# Antibody Fv variants against DNA topoisomerase 1

The target was DNA topoisomerase 1 (topA) from Thermoplasma acidophilum.

Target sequence: FRIIIAEKADAGRRIAYFLSGGQVKSHRAKGTSYLEFEYNGSKTYLIPLSGHIVEADFESGYSDWNKIDLSDLIDARIVKNIKNKVAYQTLQAFRGKVEEIVIATDYDREGELIGVEALDIIKEGKEEIRRAKFSAL

Starting Fv, with heavy (H:) and light (L:) chains each numbered sequentially: VH: EVQLVQSGAEVKKPGATVKISCKVSGYTFTEYYIHWVQQAPGKGLEWMGKVDPYSGETKYNQKFKDKATITADKSTDTAYMELSSLRSEDTAVYFCAREPWLRGYFDYWGQGTLVTVSS VL: DIQMTQSPSSVSASVGDRVTITCKASQDIHNYVAWYQQKPGKAPKLLIYAASSLQSGVPSRFSGSGSGTDFTLTISSLQPEDFATYYCQQSDSYTFGGGTKVEIK

This is the structural model for those sequences.
């Protein structure tokens, strides 16, 4: 089946309606949120994001500025923390289970970065990856 | 069975505040938006705003943003709308309704709550 | 904001008549339209979503059509229980049309 990554919930709904003619199922359970519909004979899931999914941070033990010497930050290991837990969990639930991933985030620098964040979470390397623009929606 | 049950009719004086409740049952409260709709006597339907009970996020019709405050309580499966600084033109029936998340239409409605503002 | 202009404001009809109600959007809204029926003293009831999809439990005499800016609700053979007020609503920002009252002729 196919996954579509949209940058905002409203954009995601408009894409889903456009592709399905309004025959959409909504899923919001156990920390996941996505839309389900059929398009060109293939089951399609749309995951709406709400901005960035992860952010850079320091390893645990370096995040409490009151307890660390600033000189120790030079040696701190950088990790990625989950900023949008629902988006992360939804993408993880689909990891390794998809044939095609469509990045439908905004066609600008921020949207490209968000798309890369989603790919890093969901892909295993066998998927067909496409970039789509739905500007008329 | 899906139900949205609203609190009873209210009679208020100008300047007062009213808080209308909408208790849901028969479905998972956090999976649907809750909307509020005004219908003045003899008039049509007017969308006021919504809440996402999952996140608490709200969106308002600009006309009502200074009049209405919409909230959701996940622990009681109840949405609320508070109307402040009531005036006679706020006399109306107020409906709650649910939207399947992101689908843009209201599949179940509450029975309505009449709010009468009179001096 | 998107305006929804509904016409006519009322229609007098007899049982068995074909009734057509129109709704015009101020801009292209694709198929983002729902239609509701409301009887006096009652809450609205969803009839049609996505311009033409019939809600479960709604009689097949109701149908919706249109895309872009022009939408119609059609009752193919009016029944006694169909005398009511009908509203369109655009699904993106939830704006309702002004309503159409269907009355006994």
């Amino acid at each position: 089946f196919r996954i579509i990554i949209a940058e905002k919930a409203d954009a995601g709904r408009r894409i889903a309606y456009f592709l399905s003619g309004g025959q959409v199922k909504s899923h919001r359970a156990k920390g996941t949120s996505y839309l389900e519909f059929e398009y060109n004979g293939s089951k399609t899931y749309l995951i709406p994001l709400s901005g960035h999914i992860v952010e850079a941070d320091f390893e645990s033990g370096y995040s409490d500025w009151n307890k660390i010497d600033l000189s120790d930050l030079i040696d701190a290991r950088i990790v990625k923390n989950i900023k949008n837990k629902v988006a992360y969990q939804t993408l993880q639930a689909f990891r390794g289970k998809v044939e095609e991933i469509v990045i439908a985030t905004d066609y600008d620098r921020e949207g490209e970065l968000i798309g890369v964040e989603a790919l890093d979470i969901i892909k295993e390397g066998k998927e067909e990856i496409r970039r789509a623009k739905f500007s008329a929606l | 069975e899906v139900q949205l049950v609203q609190s009873g009719a209210e009679v208020k004086k100008p300047g007062a505040t009213v808080k209308i409740s909408c208790k849901v049952s028969g479905y998972t409260f956090t999976e649907y938006y809750i909307h509020w709709v005004q219908q003045a006597p003899g008039k049509g339907l007017e969308w006021m705003g919504k809440v996402d009970p999952y996140s608490g996020e709200t969106k308002y019709n600009q006309k009502f943003k200074d009049k209405a405050t919409i909230t959701a309580d996940k622990s009681t499966d109840t949405a609320y709308m508070e109307l402040s600084s009531l005036r006679s033109e706020d006399t109306a029936v107020y409906f709650c309704a649910r939207e399947p998340w992101l689908r843009g239409y209201f599949d179940y409605w509450g029975q309505g709550t009449l709010v009468t503002v009179s001096s | 904001d998107i305006q929804m202009t509904q016409s006519p404001s009322s229609v007098s009809a007899s049982v068995g008549d074909r009734v057509t109600i129109t709704c015009k959007a101020s801009q292209d809204i694709h198929n983002y339209v729902a239609w509701y029926q409301q009887k006096p003293g009652k809450a609205p009831k969803l009839l049609i979503y996505a311009a033409s999809s019939l809600q479960s439990g709604v009689p097949s005499r109701f149908s919706g059509s249109g895309s872009g800016t022009d939408f119609t609700l059609t009752i193919s053979s009016l029944q006694p229980e169909d005398f009511a007020t009908y509203y369109c609503q655009q699904s993106d920002s939830y704006t309702f049309g002004g309503g159409t009252k269907v009355e006994i002729k």

All structures and binding effects here were computed rather than measured, and may be mistaken.

## 1. H:p.Leu102Trp

The H:p.Leu102Trp variant's affinity for the target was estimated to be lower than that of the starting design, which served as the first template.

In CDR-H3, H:Leu102 had rested against target Ala9 and Arg13, on a helix, and Leu35, on a strand. The tryptophan variant could not be placed reliably, so its contacts were unknown. A large, rigid indole may have been too bulky for a space that accommodated leucine. The template was unchanged.

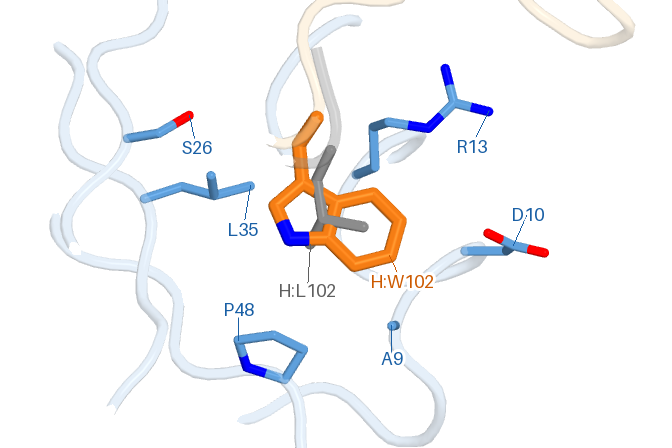
H:p.Leu102Trp near target Ala9, Arg13 and Leu35, with the old side chain in gray, the new one in orange and target residues in blue. These views use one predicted model apiece and draw its polar contacts as dashes; only those that persist from model to model count as bonds in the text.

## 2. H:p.Glu31Asp + H:p.Lys59Arg

The H:p.Glu31Asp + H:p.Lys59Arg variant was predicted to bind the target more tightly than the template.

In CDR-H1, H:Glu31 had leaned on target Arg28, whereas the shorter aspartate only grazed Arg28, Ala29 and Lys30. In CDR-H2, H:Lys59 had lacked a lasting partner, but arginine formed a salt bridge with target Asp10, as H:Lys50 now did too. Elsewhere, H:Tyr54 left target Arg28, and H:Arg103 traded its contacts with target Val24 for a hydrogen bond to Ser26.

Pairing positive charges with the carboxylate of target Asp10 was a plausible benefit, but this design alone could not divide the credit between the mutations. Both entered the template.

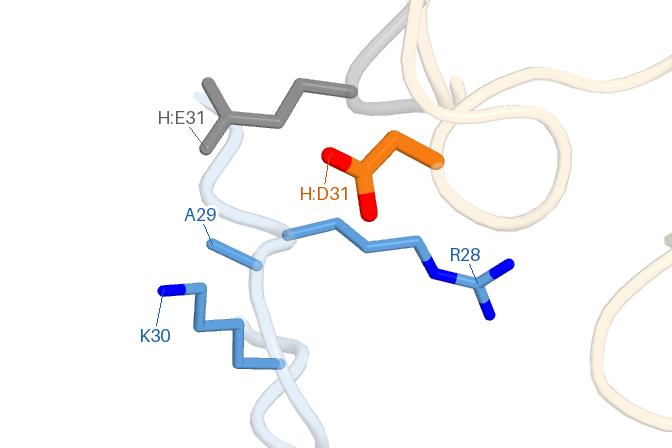
H:p.Glu31Asp beside target Arg28, Ala29 and Lys30.

## 3. H:p.Trp101Met

There was reason to expect that H:p.Trp101Met made binding to the target much weaker.

H:Trp101, in CDR-H3, had lain against target strand residues Arg28, Ser33, Tyr34, Leu35 and Pro48, while its backbone hydrogen-bonded to target Ser26. No dependable arrangement emerged for methionine. Although hydrophobic, its slender, flexible side chain probably could not cover the surface that a flat indole did. The template kept its tryptophan.

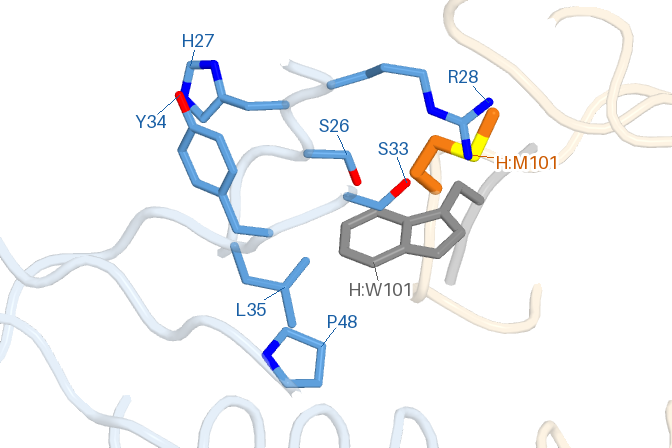
H:p.Trp101Met among target Ser26, Arg28, Tyr34, Leu35 and Pro48.

## 4. L:p.His30Phe

Benchmarked against the template, the L:p.His30Phe variant ranked lower for predicted binding.

In CDR-L1, L:His30 had only brushed target Phe18. Phenylalanine settled against both Phe18 and Leu137, reasonable partners for a nonpolar ring. Meanwhile, H:Lys50 lost its salt bridge to target Asp10, and H:Arg103 switched a hydrogen bond from target Ser26 to Tyr17. H:Tyr54 gained contact with target Arg28 and a hydrogen bond to the Gly31 backbone.

The added packing apparently failed to offset losses elsewhere, a reminder to inspect the whole interface after a local change. The mutation was dropped.

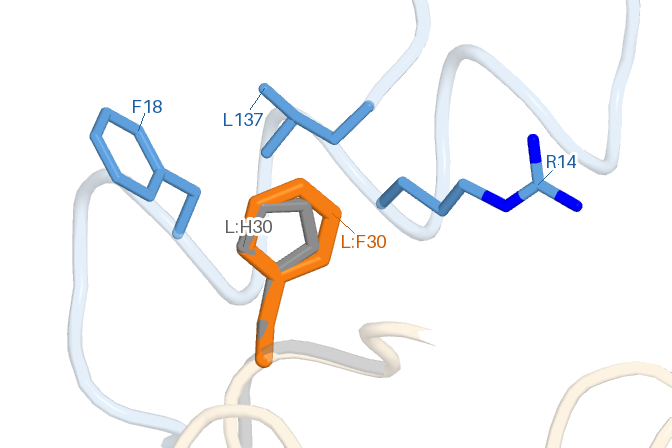
L:p.His30Phe near target Arg14, Phe18 and Leu137, with the old binder superimposed on the new pose.

## 5. H:p.Lys50His

The affinity of the H:p.Lys50His variant was estimated to fall below that of the template.

H:Lys50, in CDR-H2, had formed a salt bridge with target Asp10. Histidine, shorter and mostly uncharged at neutral pH, made no persistent contact. The bridge from H:Arg59 also disappeared, and H:Glu57 came near target Asp10, bringing two negative charges together. H:Trp101 lost contact with target Leu35, while the backbones of L:Ile29 and L:His30 gained hydrogen bonds to target Tyr17.

Poorer charge pairing around target Asp10 was the likeliest cost, and lysine stayed in the template.

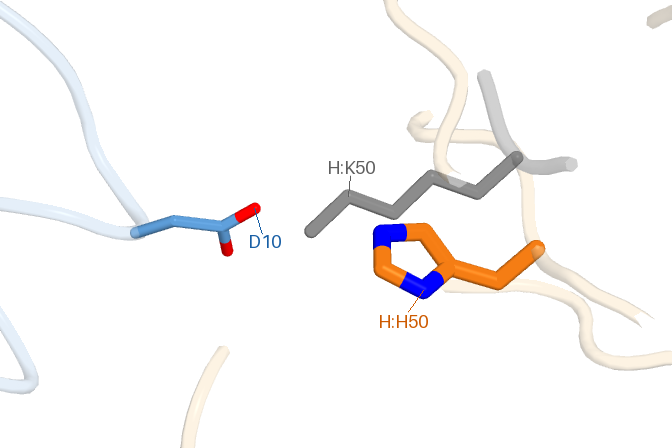
H:p.Lys50His and target Asp10.

## 6. L:p.His30Tyr

The L:p.His30Tyr variant was expected to bind the target more tightly than the template.

Where L:His30 had scarcely reached target Phe18, tyrosine packed against it, with no other contact changes noted. Fuller contact between aromatic rings may have helped. Phenylalanine had also reached this residue, however, so a ring alone was not enough. Tyrosine's hydroxyl perhaps suited a partly exposed position, allowing packing without rearrangement elsewhere, though no hydrogen bond to the target appeared. L:Tyr30 joined the template.

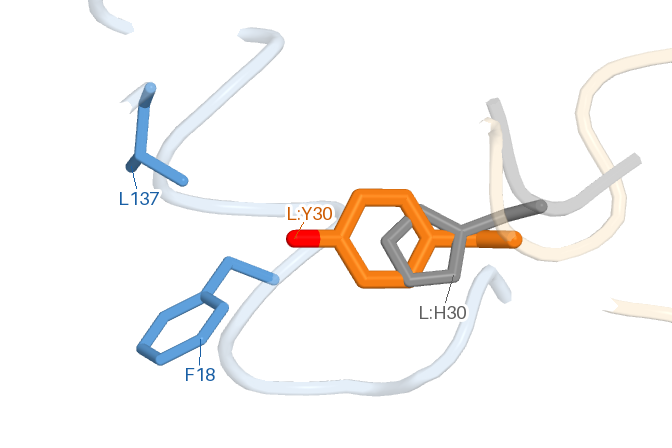
L:p.His30Tyr beside target Phe18 and Leu137.

## 7. H:p.Lys50Trp

The predictions gave reason to expect weaker binding from H:p.Lys50Trp.

The salt bridge between H:Lys50 and target Asp10 gave way to a glancing contact from the neutral indole. H:Trp101 also lost its packing against target Leu35, as did H:Leu102 against target Arg13. On the light chain, L:Tyr30 reached target Gly22, and both L:Tyr94 and the L:Asp92 backbone hydrogen-bonded to target Arg13. Even with these gains, bulk seemed a poor substitute for charge, and the template was retained.

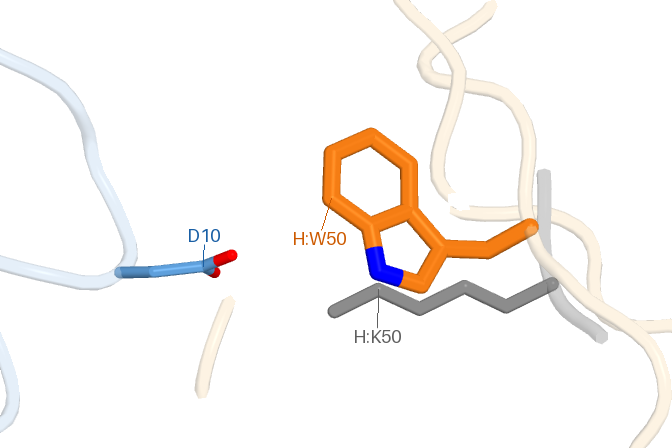
H:p.Lys50Trp and target Asp10.

## 8. H:p.Asp31Glu

Compared with the template, the H:p.Asp31Glu variant, which restored the starting residue, ranked lower for computed binding.

Both acids lay against target Arg28 in this comparison, so the local contacts did not explain the difference. Farther away, H:Lys50 lost its bridge to target Asp10, and H:Arg103 exchanged its hydrogen bond to target Ser26 for one from its backbone to target Tyr17. Other shifts looked favorable: H:Glu99 paired with target Arg13, H:Tyr54 met target Arg28, and H:Arg59 left the like-charged target Arg14.

By isolating one mutation from design 2, this variant supported a contribution from H:Asp31 itself. Aspartate was kept.

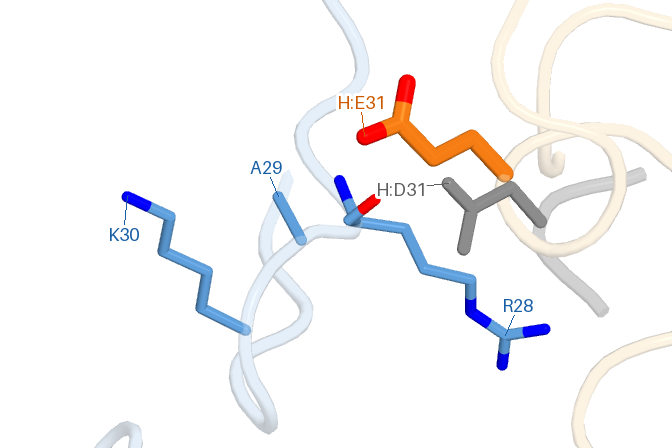
H:p.Asp31Glu beside target Arg28, Ala29 and Lys30.

## 9. H:p.Lys50Arg

The H:p.Lys50Arg variant's affinity for the target was estimated to be higher than that of the template.

Lysine and arginine each formed a salt bridge with target Asp10, and no other contact changes were noted. The explanation therefore rested on general chemistry: arginine reaches slightly farther, and its flat guanidinium group can offer paired hydrogen bonds to a carboxylate. It may have made the same bridge with better geometry. H:Arg50 was carried into the template.

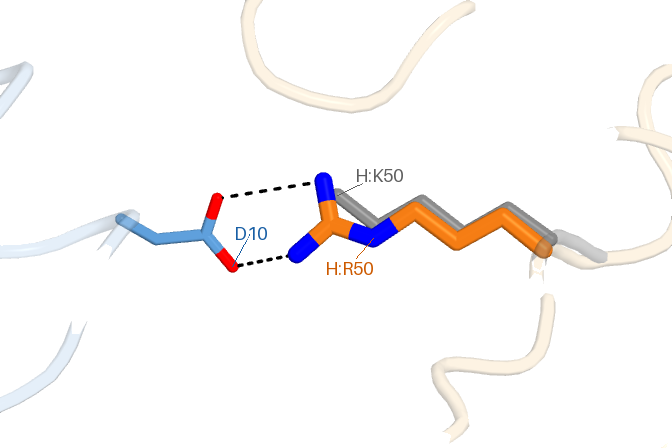
H:p.Lys50Arg and target Asp10.

## 10. H:p.Arg50Tyr

The H:p.Arg50Tyr variant was predicted to bind far less tightly than the template.

Tyrosine only skimmed target Asp10, where arginine had made a salt bridge. H:Asp31 also lost a hydrogen bond to the target Lys30 backbone, H:Tyr54 left target Gly31, and H:Trp101 stopped packing against target Ser26. H:Arg59 approached the like-charged target Arg13. New contacts from H:Glu57 to target Ser50 and from H:Leu102 to target Leu35 apparently did not compensate.

Together with histidine and tryptophan, tyrosine suggested that this position needed a positive charge. The template kept arginine.

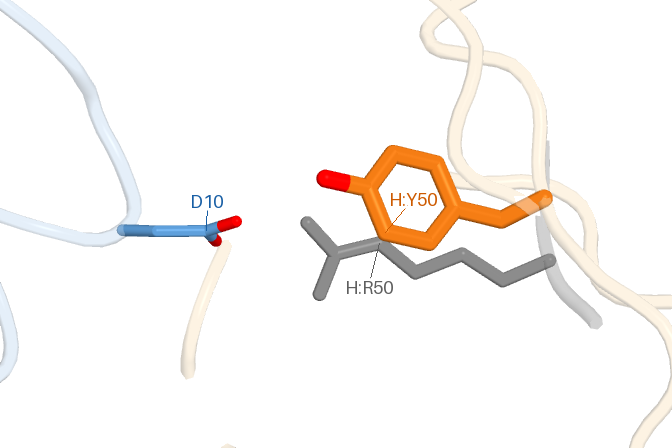
H:p.Arg50Tyr and target Asp10.

## 11. H:p.Asp52Glu

There was reason to expect that H:p.Asp52Glu weakened binding greatly.

H:Asp52, in CDR-H2, had formed a salt bridge with target Arg28. Glutamate preserved the charge, but the modelled complex was too uncertain to interpret. Its extra methylene may have pushed the carboxylate out of register with an arginine that also contacted H:Asp31 and H:Trp101. A chemically conservative mutation can still be a substantial geometric change. Aspartate remained in the template.

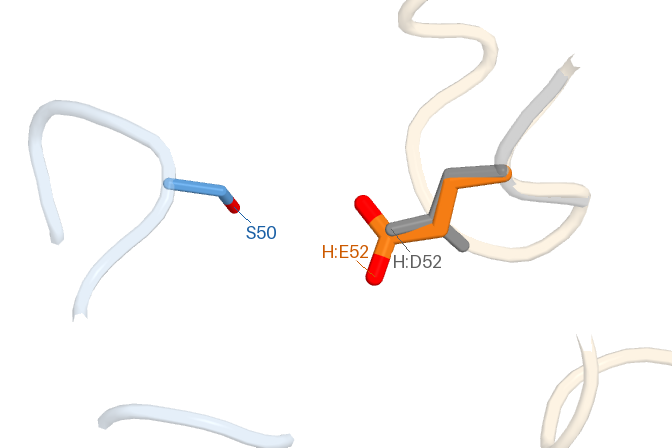
H:p.Asp52Glu with target Ser50, the old binder overlaid on the new pose.

## 12. H:p.Trp101Thr

Set against the template, the H:p.Trp101Thr variant ranked far lower for predicted binding.

In this template, H:Trp101 covered target Ser26, His27, Arg28, Ser33, Tyr34, Leu35 and Pro48, and retained its backbone hydrogen bond to Ser26. The threonine variant yielded no trustworthy structure of the complex. Its small, polar side chain presumably left much of the strand surface uncovered, and the mutation was discarded.

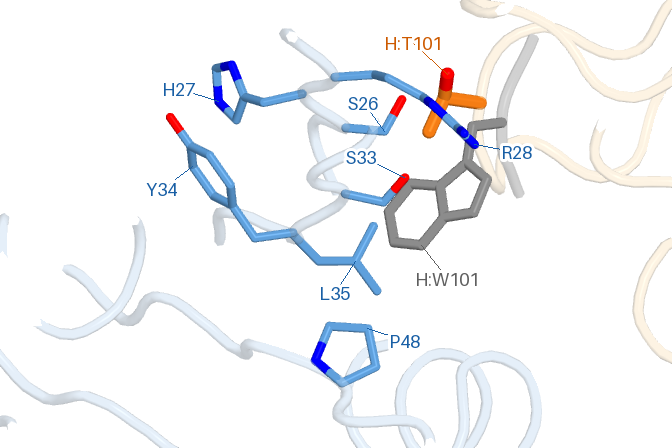
H:p.Trp101Thr among target Ser26, His27, Arg28, Tyr34 and Pro48.

## 13. H:p.Trp101Leu

The H:p.Trp101Leu variant's affinity was estimated to be far below that of the template.

Leucine replaced the same broad contact with the target strands, and its own position could not be established. It was larger and more hydrophobic than threonine but, like methionine, lacked a ring. Taken together, these substitutions suggested that the site depended on tryptophan's size and flat shape, beyond hydrophobicity alone. The template did not change.

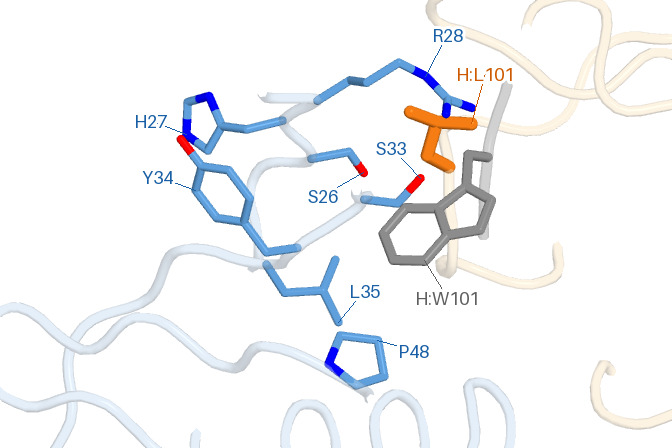
H:p.Trp101Leu among target Ser26, Arg28, Ser33, Leu35 and Pro48.

## 14. H:p.Tyr54Phe

The H:p.Tyr54Phe variant was expected to bind much less tightly than the template.

H:Tyr54, in CDR-H2, had rested on target loop residues Lys30 and Gly31. Removing only its hydroxyl left the binder without a reliable placement. The template showed no hydrogen bond from that group to the target, so the contacts did not account for so large an effect. A role in solvation or loop shape was possible. Tyrosine was retained.

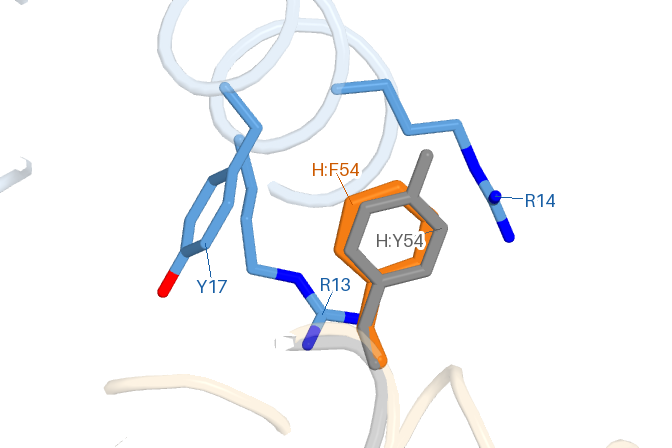
H:p.Tyr54Phe with target Arg13, Arg14 and Tyr17, the old binder superimposed on the new pose.

## The final design and what the predictions favored

Design 9 was the best overall, carrying H:p.Glu31Asp + H:p.Lys50Arg + H:p.Lys59Arg + L:p.His30Tyr. It ranked far above the start for predicted binding, and its interface was modelled with moderate confidence.

Final sequence: VH: EVQLVQSGAEVKKPGATVKISCKVSGYTFTDYYIHWVQQAPGKGLEWMGRVDPYSGETRYNQKFKDKATITADKSTDTAYMELSSLRSEDTAVYFCAREPWLRGYFDYWGQGTLVTVSS VL: DIQMTQSPSSVSASVGDRVTITCKASQDIYNYVAWYQQKPGKAPKLLIYAASSLQSGVPSRFSGSGSGTDFTLTISSLQPEDFATYYCQQSDSYTFGGGTKVEIK

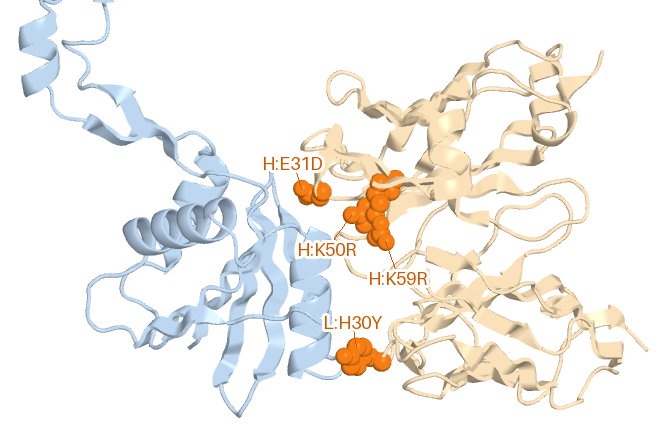
The final complex, with the target in pale blue, the binder in pale orange and side chains that differ from the start as orange spheres.

Against the target's strands, the predictions favored a broad aromatic side chain, H:Trp101, with the more compact H:Leu102 beside it facing the helix. Around target Arg28 and the following loop, they favored short acids, H:Asp31 and H:Asp52, and the hydroxyl-bearing ring of H:Tyr54.

Opposite target Asp10 they favored positive charge, best supplied at H:50 by arginine. H:Arg59 shared that partner, although its contribution was never isolated. At L:30 they preferred tyrosine, which in the final model lay against target Tyr17 and Gly21 rather than Phe18. L:Tyr32 packed against target Arg13 and Tyr17, L:Asp92 formed salt bridges with target Arg13 and Arg14, and H:Arg103 hydrogen-bonded to target Ser26, but these positions were not varied.

The predictions argued against smaller side chains at H:101, tryptophan at H:102, aromatic replacements for the charge at H:50, longer acids at H:31 or H:52, and phenylalanine at H:54 or L:30.